User: Which surface of the target, a MarR family transcriptional regulator from Sphingomonadales, does this nanobody cover?

The target sequence is: MNGDRLDQWTDKLVRYVRSGLPDLTNRQMAMVLLIYRTDGPHTVRGMAKVLAVTKPVVTRALTTLCKLGLARREIDTADRRSLYIRPTEAGTAFLRDLDSMTSPLPNGGSARLAIGSDGKSRS

The starting nanobody is: QVQLVESGGGLVQAGGSLRLSCAASGNLGPIQVTGWYRQTPGSQRELVATILEERGLPAGNTNYVDSVKGRFTISGDNAKNTVYLQMSSLKPEDTAVYYCNLIDFDDFGDDYEEYWGQGTQVTVSS

Predicted starting complex, target first:
């Protein structure tokens, strides 16, 4: 496993947790990323298959995402019998904010998160 | 078993207003799409407006055909299991039989049952 990728993931996750953005479960985050980053159409049945979980599990997570404004349901305008899971403006903003939390690695040195107002001299 | 009862149709002068109601009886699931359609003799039914409603969430998305945008408003009343079509600035071209359509989805939004009302006449005189 590439240690640099785990370090970058650690930095991003810590920044996310500190950010004040909604603290999603891993399942909820996976659903957000699937809705916004993969081709649709997305359905509860489809999400359950991709995540290898049951439909009730997907529905509970989707209800939370909808209450947070990070996803919405939409009826297909052509057949009016298919109900899809769709992106929102708030969800696009959430992912943009999350993406912006990547810290660049320092040139020639080990990456570290910045120490806040109570930081000490660096080693 | 769900039944739909439309009301509120009638005769009105051009420029006037009417409010159609579609009341659903029976047990509904947590997700519905209600639509108003209209039909004139010799034509197919055409969609006028839809509303998607989901239990426990704010009022859902609405859609309108271009010819009624700005004049008609679709809305729901959770306490009465009723969907309304507020029609304003009515024109003779709006004269038709108006039908309520309900798509009642299962808990997941994957499967559904479809229901139609009997229709209500709207007549707009010039």
């Amino acid at each position: 496993m590439n240690g640099d990728r785990l370090d970058q993931w650690t930095d991003k996750l810590v920044r996310y947790v500190r950010s004040g953005l909604p603290d999603l479960t891993n399942r909820q985050m996976a659903m957000v990323l699937l809705i916004y980053r993969t081709d649709g159409p997305h359905t509860v049945r489809g999400m359950a298959k991709v995540l290898a979980v049951t439909k009730p599990v997907v529905t509970r997570a989707l209800t939370t995402l909808c209450k947070l404004g990070l996803a919405r349901r939409e009826i297909d305008t052509a057949d009016r019998r298919s109900l899809y899971i769709r992106p929102t403006e708030a969800g696009t903003a959430f992912l943009r904010d999350l993406d912006s939390m990547t810290s660049p690695l320092p040139n020639g040195g080990s990456a570290r998160l910045a120490i806040g107002s109570d930081g000490k001299s660096r080693s | 078993q769900v039944q739909l009862v439309e009301s509120g149709g009638g005769l009105v002068q051009a420029g006037g207003s009417l409010r159609l109601s579609c009341a659903a009886s029976g047990n509904l699931g947590p997700i519905q799409v209600t639509g108003w359609y209209r039909q004139t003799p010799g034509s197919q039914r055409e969609l006028v407006a839809t509303i998607l409603e989901e239990r426990g969430l704010p009022a859902g998305n609405t859609n309108y055909v271009d010819s009624v945008k700005g004049r008609f408003t679709i809305s729901g009343d959770n306490a009465k299991n009723t969907v309304y079509l507020q029609m304003s600035s009515l024109k003779p071209e709006d004269t038709a039989v108006y039908y309520c359509n309900l798509i009642d989805f299962d808990d997941f939004g994957d499967d559904y049952e479809e229901y139609w009302g009997q229709g209500t006449q709207v007549t707009v005189s010039s």

Advisor: It covers helical residues between Val44 and Lys67, strand residues Arg72 to Ile75 and Leu83, and a loop bearing Arg80 and Arg81. All structures and binding outcomes here are computed, not measured. Numbering is sequential along each chain, with no antibody scheme.

User: What does the nanobody edit Phe108 to Gln, in CDR3, do?

Advisor: The model finds binding about as likely, so the start remains the parent sequence. Gln still rests against the target's Lys55 and Pro56. It loses Val44 and a backbone hydrogen bond to Arg73, but a new hydrogen bond to Thr59 may compensate.

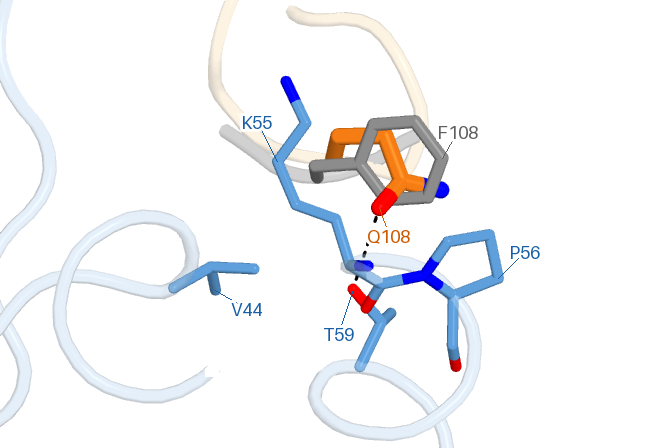
Phe108 to Gln near Val44, Lys55, Pro56 and Thr59, with the old side chain gray, the new orange and target residues blue. Dashes in these pictures mark polar contacts in a single prediction; a bond that most other predictions lack is treated as absent in the text.

User: And Tyr112 to Val, also in CDR3?

Advisor: This design is more likely to bind, by the model, and becomes the parent sequence. Both side chains touch the target's Arg81. Among other shifts, the binder's Ile103 now meets Arg80 and its Leu52 trades Leu83 for Glu74, so the benefit may be indirect.

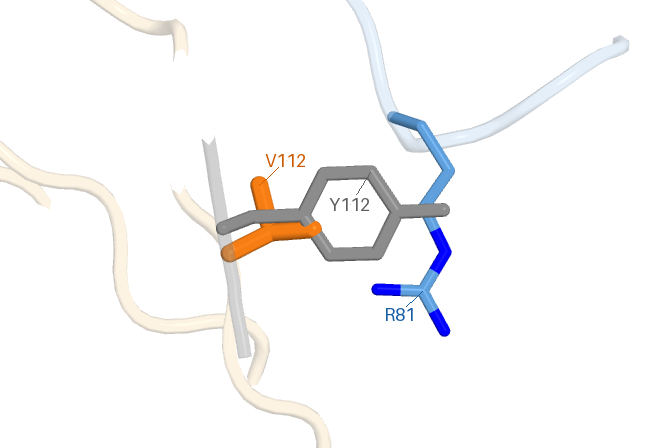
Tyr112 to Val beside the target's Arg81.

User: What about Ile31 to Val in CDR1, with Val112 to Ile?

Advisor: Predicted binding becomes far less likely. Residue 31 keeps the target's Leu83 but no longer reaches Arg73, while residue 112 stays on Arg81. The binder's Asn101 also loses its hydrogen bond to Arg80. Either edit could be responsible.

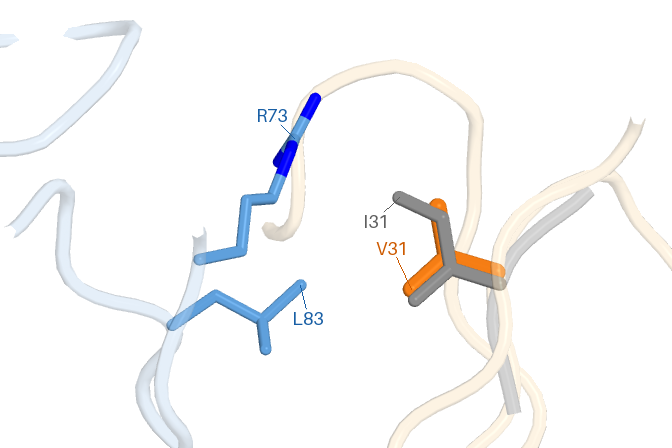
Ile31 to Val with the target's Arg73 and Leu83.

User: How does Leu57 to Gly, in CDR2, fare?

Advisor: The model makes it far less likely to bind. Leu lies against the target's helical Cys66 and Lys67, whereas Gly makes no lasting contact. Removing the side chain probably costs nonpolar packing and loosens the loop.

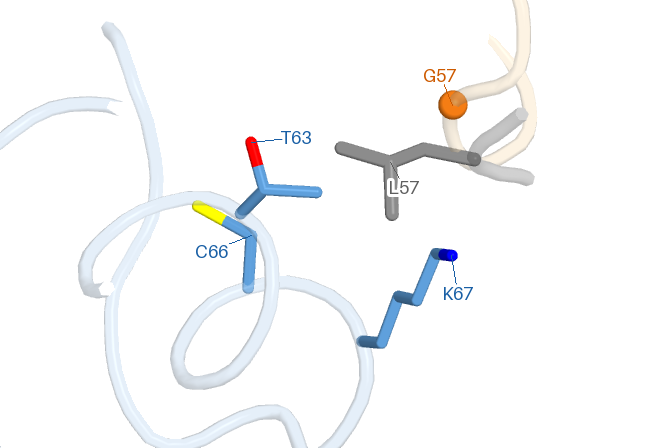
Leu57 to Gly near the target's Thr63, Cys66 and Lys67.

User: And Leu57 to Arg?

Advisor: Binding is less likely, by the model. Arg touches the target's Cys66 and hydrogen-bonds to its backbone, but loses Lys67. A positive side chain may sit poorly beside that lysine.

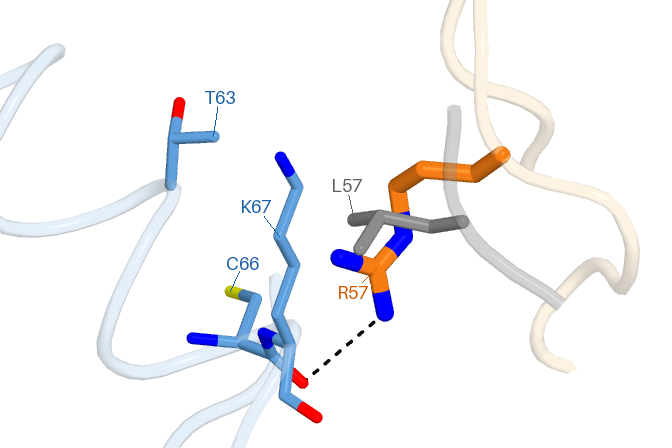
Leu57 to Arg near the target's Thr63, Cys66 and Lys67.

User: What happens with Asn101 to Gly in CDR3?

Advisor: The design is predicted to be less likely to bind. Asn's hydrogen bond to the target's Arg80 disappears, as does the salt bridge from the binder's Glu114 to that arginine. Asn may hold Arg80 in place for both.

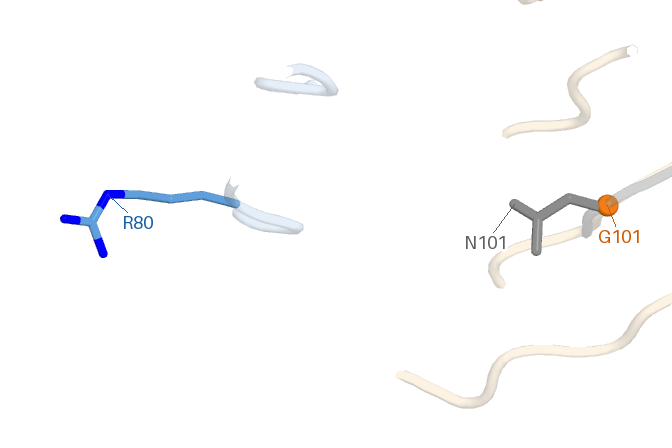
Asn101 to Gly beside the target's Arg80.

User: What about Ile31 to Glu?

Advisor: It is far less likely to bind, by the model, which cannot place the nanobody reliably. In the parent sequence, Ile sits against the target's Arg73 and Leu83. Glu could in principle pair with arginine, but this spot seems to need nonpolar bulk.

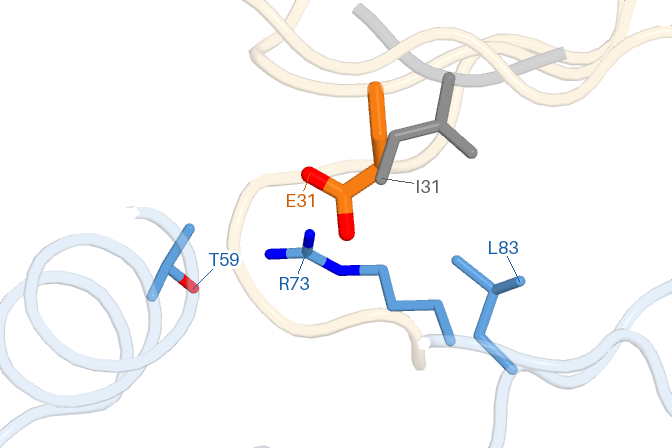
Ile31 to Glu with the target's Thr59, Arg73 and Leu83.

User: Suppose Leu57 to Ile comes with Phe108 to Asp?

Advisor: Together they make predicted binding less likely. Ile keeps the target's Cys66 and Lys67. Asp keeps Lys55 and hydrogen-bonds to Thr59, but gives up Val44 and Pro56. That lost packing may matter, though the edits cannot be separated.

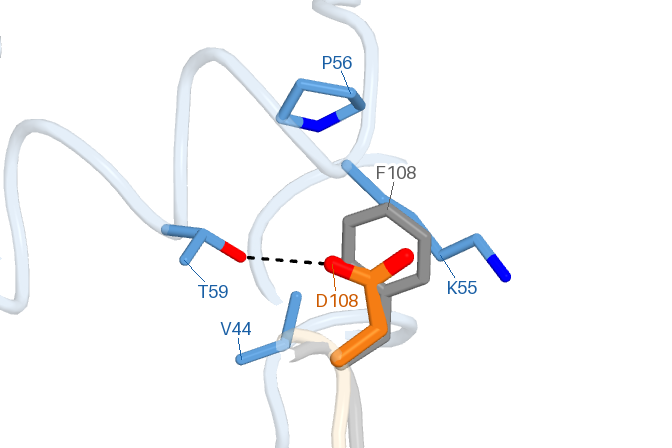
Phe108 to Asp near the target's Val44, Lys55, Pro56 and Thr59.

User: How about Asp111 to Tyr in CDR3?

Advisor: The model rates this more likely to bind, and it becomes the parent sequence. Asp had no stable partner in the previous parent. Tyr lies against the target's Arg81, which the binder's Val112 now leaves. An aromatic ring suits arginine's flat, charged end, which may explain the gain.

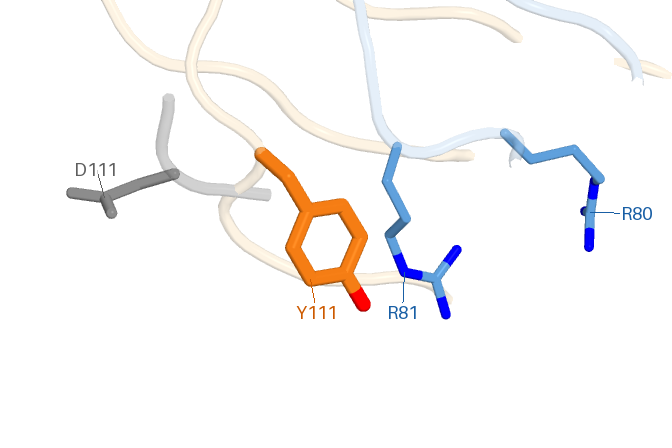
Asp111 to Tyr with the target's Arg80 and Arg81.

User: And Val33 to Tyr in CDR1, with Asp110 to Glu in CDR3?

Advisor: Binding is more likely, by the model, so both edits enter the parent sequence. The partners stay the same: residue 33 touches the target's Ile75, and residue 110 forms salt bridges with Arg45 and Lys55. The binder's Leu52 regains Leu83. Larger side chains may fit better, but neither edit can take sole credit.

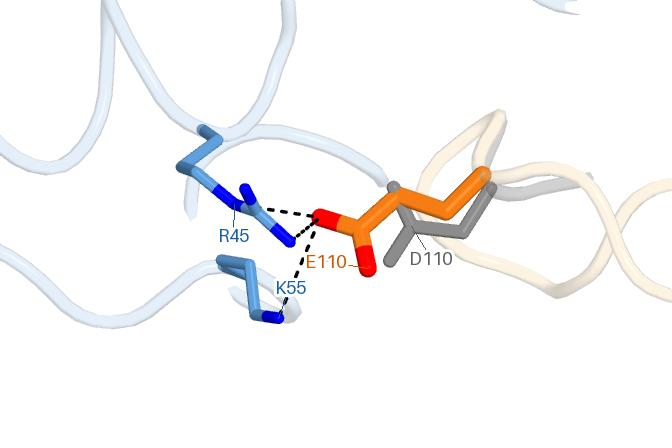
Asp110 to Glu with the target's Arg45 and Lys55.

User: What does Gly56 to Tyr do in CDR2?

Advisor: The predicted likelihood of binding is essentially unchanged, and the parent sequence stays. Like Gly, Tyr only grazes the target's Lys67, so the ring appears to add little.

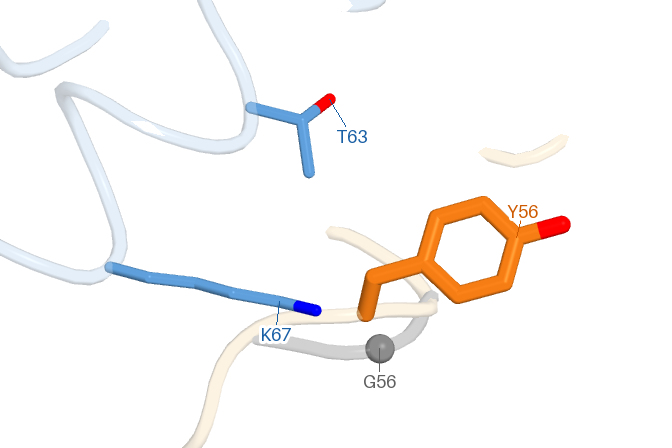
Gly56 to Tyr near the target's Thr63 and Lys67.

User: What about Phe105 to Pro with Asp107 to Lys, both in CDR3?

Advisor: The pair is far less likely to bind, by the model, and no dependable arrangement emerges. In the parent sequence, Phe nestles against the target's Ile75, Arg81 and Leu83, and Asp107's backbone hydrogen-bonds to Thr59. Pro removes the aromatic ring and constrains the loop, while Lys adds positive charge near a basic surface. Either could hurt.

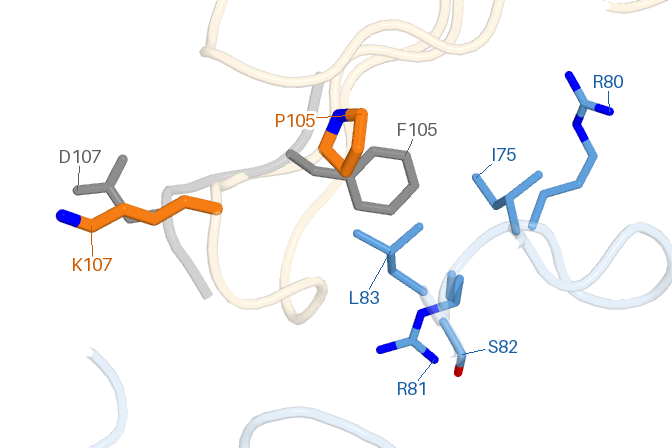
Phe105 to Pro and Asp107 to Lys, with the target's Ile75, Arg80, Arg81, Ser82 and Leu83.

User: And Leu57 to Met?

Advisor: The model sees binding as about equally likely, so Leu stays. Met preserves contact with the target's Cys66 and Lys67, suggesting that another sizeable nonpolar side chain can serve.

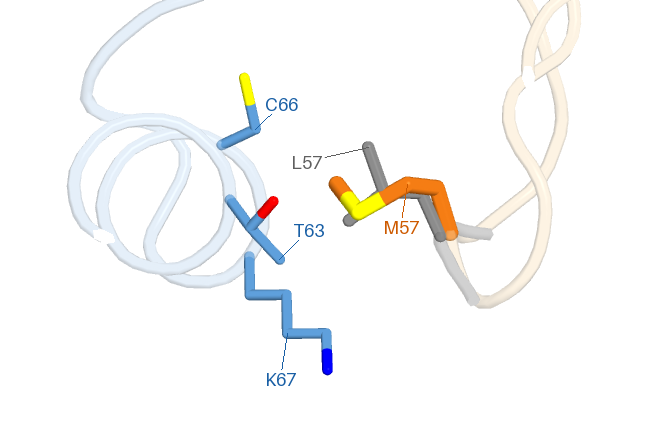
Leu57 to Met near the target's Thr63, Cys66 and Lys67.

User: How does Leu57 to Val fare with Phe105 to Trp?

Advisor: That combination is predicted to be far less likely to bind. Val keeps the target's Cys66 but loses Lys67, and Trp keeps Ile75 and Leu83 but loses Arg81. Val may be too short, Trp too bulky, or both.

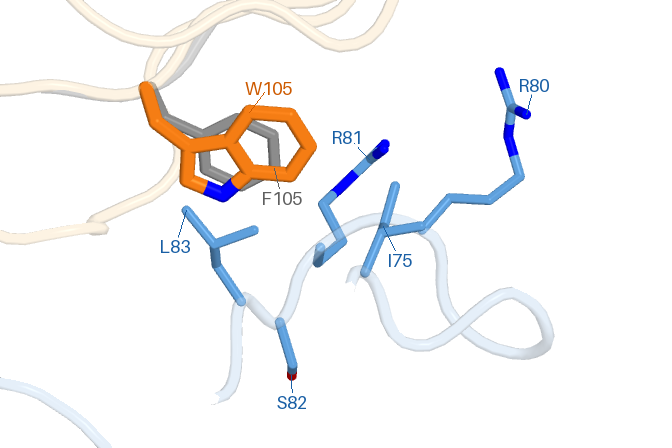
Phe105 to Trp with the target's Ile75, Arg80, Arg81, Ser82 and Leu83.

User: What of Gly56 to Thr with Gly109 to His in CDR3?

Advisor: By the model, binding becomes less likely. Thr only brushes the target's Thr63 and Lys67. Where Gly109 skimmed Arg73 and Leu83, His presses on both and on Val44, and hydrogen-bonds to Arg73. However, the binder's Glu54 loses its salt bridge to Arg73. That trade may be unfavorable, or replacing either glycine may strain its loop.

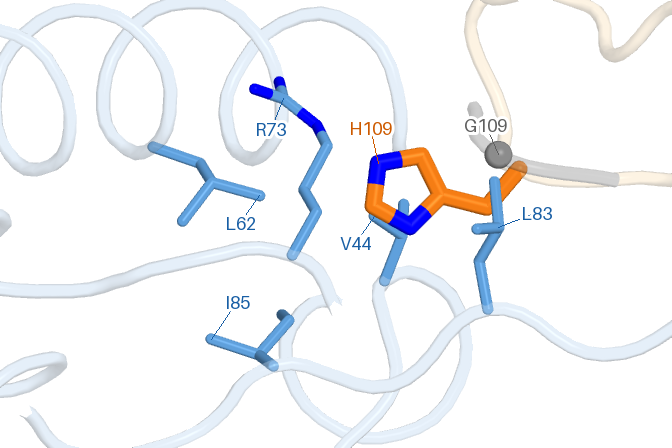
Gly109 to His among the target's Val44, Leu62, Arg73, Leu83 and Ile85.

User: And Leu57 to Thr with Tyr111 to Gln?

Advisor: This design is less likely to bind, by the model. Thr lets go of the target's Cys66 and Lys67. Gln stays against Arg81 and adds hydrogen bonds to it and to Arg80's backbone. Meanwhile, the binder's Tyr37, Phe105 and Glu110 lose Arg80, Arg81 and Lys55, respectively. The new bonds seem not to offset the losses, though neither edit is isolated.

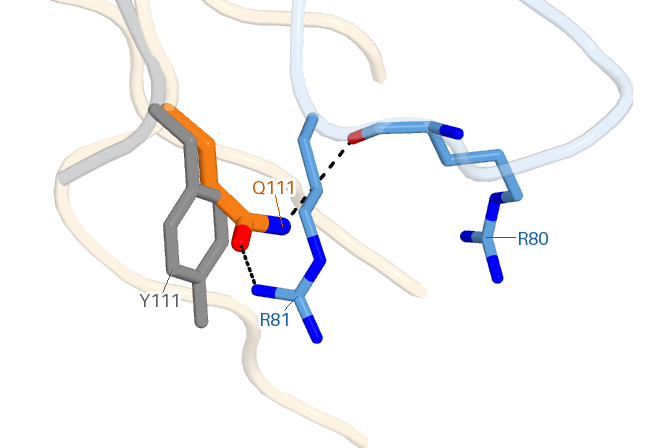
Tyr111 to Gln with the target's Arg80 and Arg81.

User: What does Glu54 to Asp do in CDR2?

Advisor: Predicted binding is about as likely as before, and Glu stays. The shorter Asp no longer lies along the target's Arg73 but keeps the salt bridge, so charge appears to matter more than length.

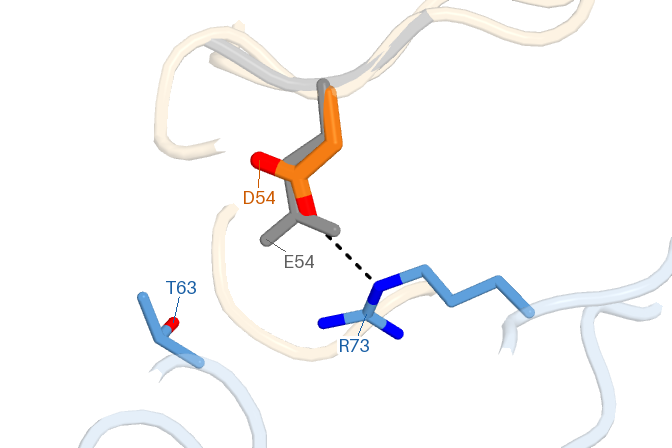
Glu54 to Asp with the target's Thr63 and Arg73.

User: What about Tyr33 to Arg?

Advisor: The model judges it less likely to bind. Arg keeps the target's Ile75 but brings positive charge up against Arg80, which loses its hydrogen bond from the binder's Asn101. Repulsion is a plausible cause.

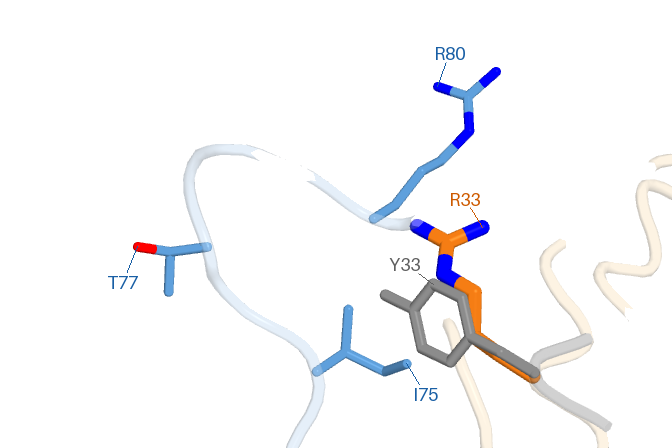
Tyr33 to Arg near the target's Ile75, Thr77 and Arg80.

User: Which design is best overall?

Advisor: The one carrying Val33 to Tyr, Asp110 to Glu, Asp111 to Tyr and Tyr112 to Val. By the model, it is far more likely to bind than the start, with a confidently predicted interface.

Its sequence is: QVQLVESGGGLVQAGGSLRLSCAASGNLGPIQYTGWYRQTPGSQRELVATILEERGLPAGNTNYVDSVKGRFTISGDNAKNTVYLQMSSLKPEDTAVYYCNLIDFDDFGEYVEEYWGQGTQVTVSS

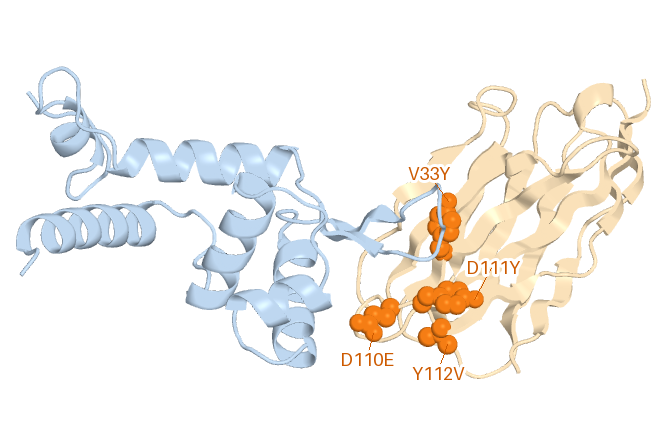
The final complex, with the target pale blue, the binder pale orange and side chains that differ from the start as orange spheres.

User: What does this target want from a binder?

Advisor: The predictions favor nonpolar packing alongside acidic and polar partners for its positive residues. The binder's Ile31, Tyr33, Leu52 and Phe105 cover the target's strands around Arg73, Ile75 and Leu83, and Leu or Met at binder position 57 covers Cys66 and Lys67. In CDR3, Tyr111 against the target's Arg81 is favored, as is Val over Tyr at 112.

Acids at binder positions 54, 110 and 114 pair with the target's Arg73, Arg45 and Lys55, and Arg80 and Arg81, respectively. The binder's Tyr37 and Asn101 hydrogen-bond to Arg80.

The predictions argue against Glu at binder position 31, Arg at 33 or 57, and Gly at 57 or 101. Replacing Phe105 also looks risky, although that evidence comes only from paired edits.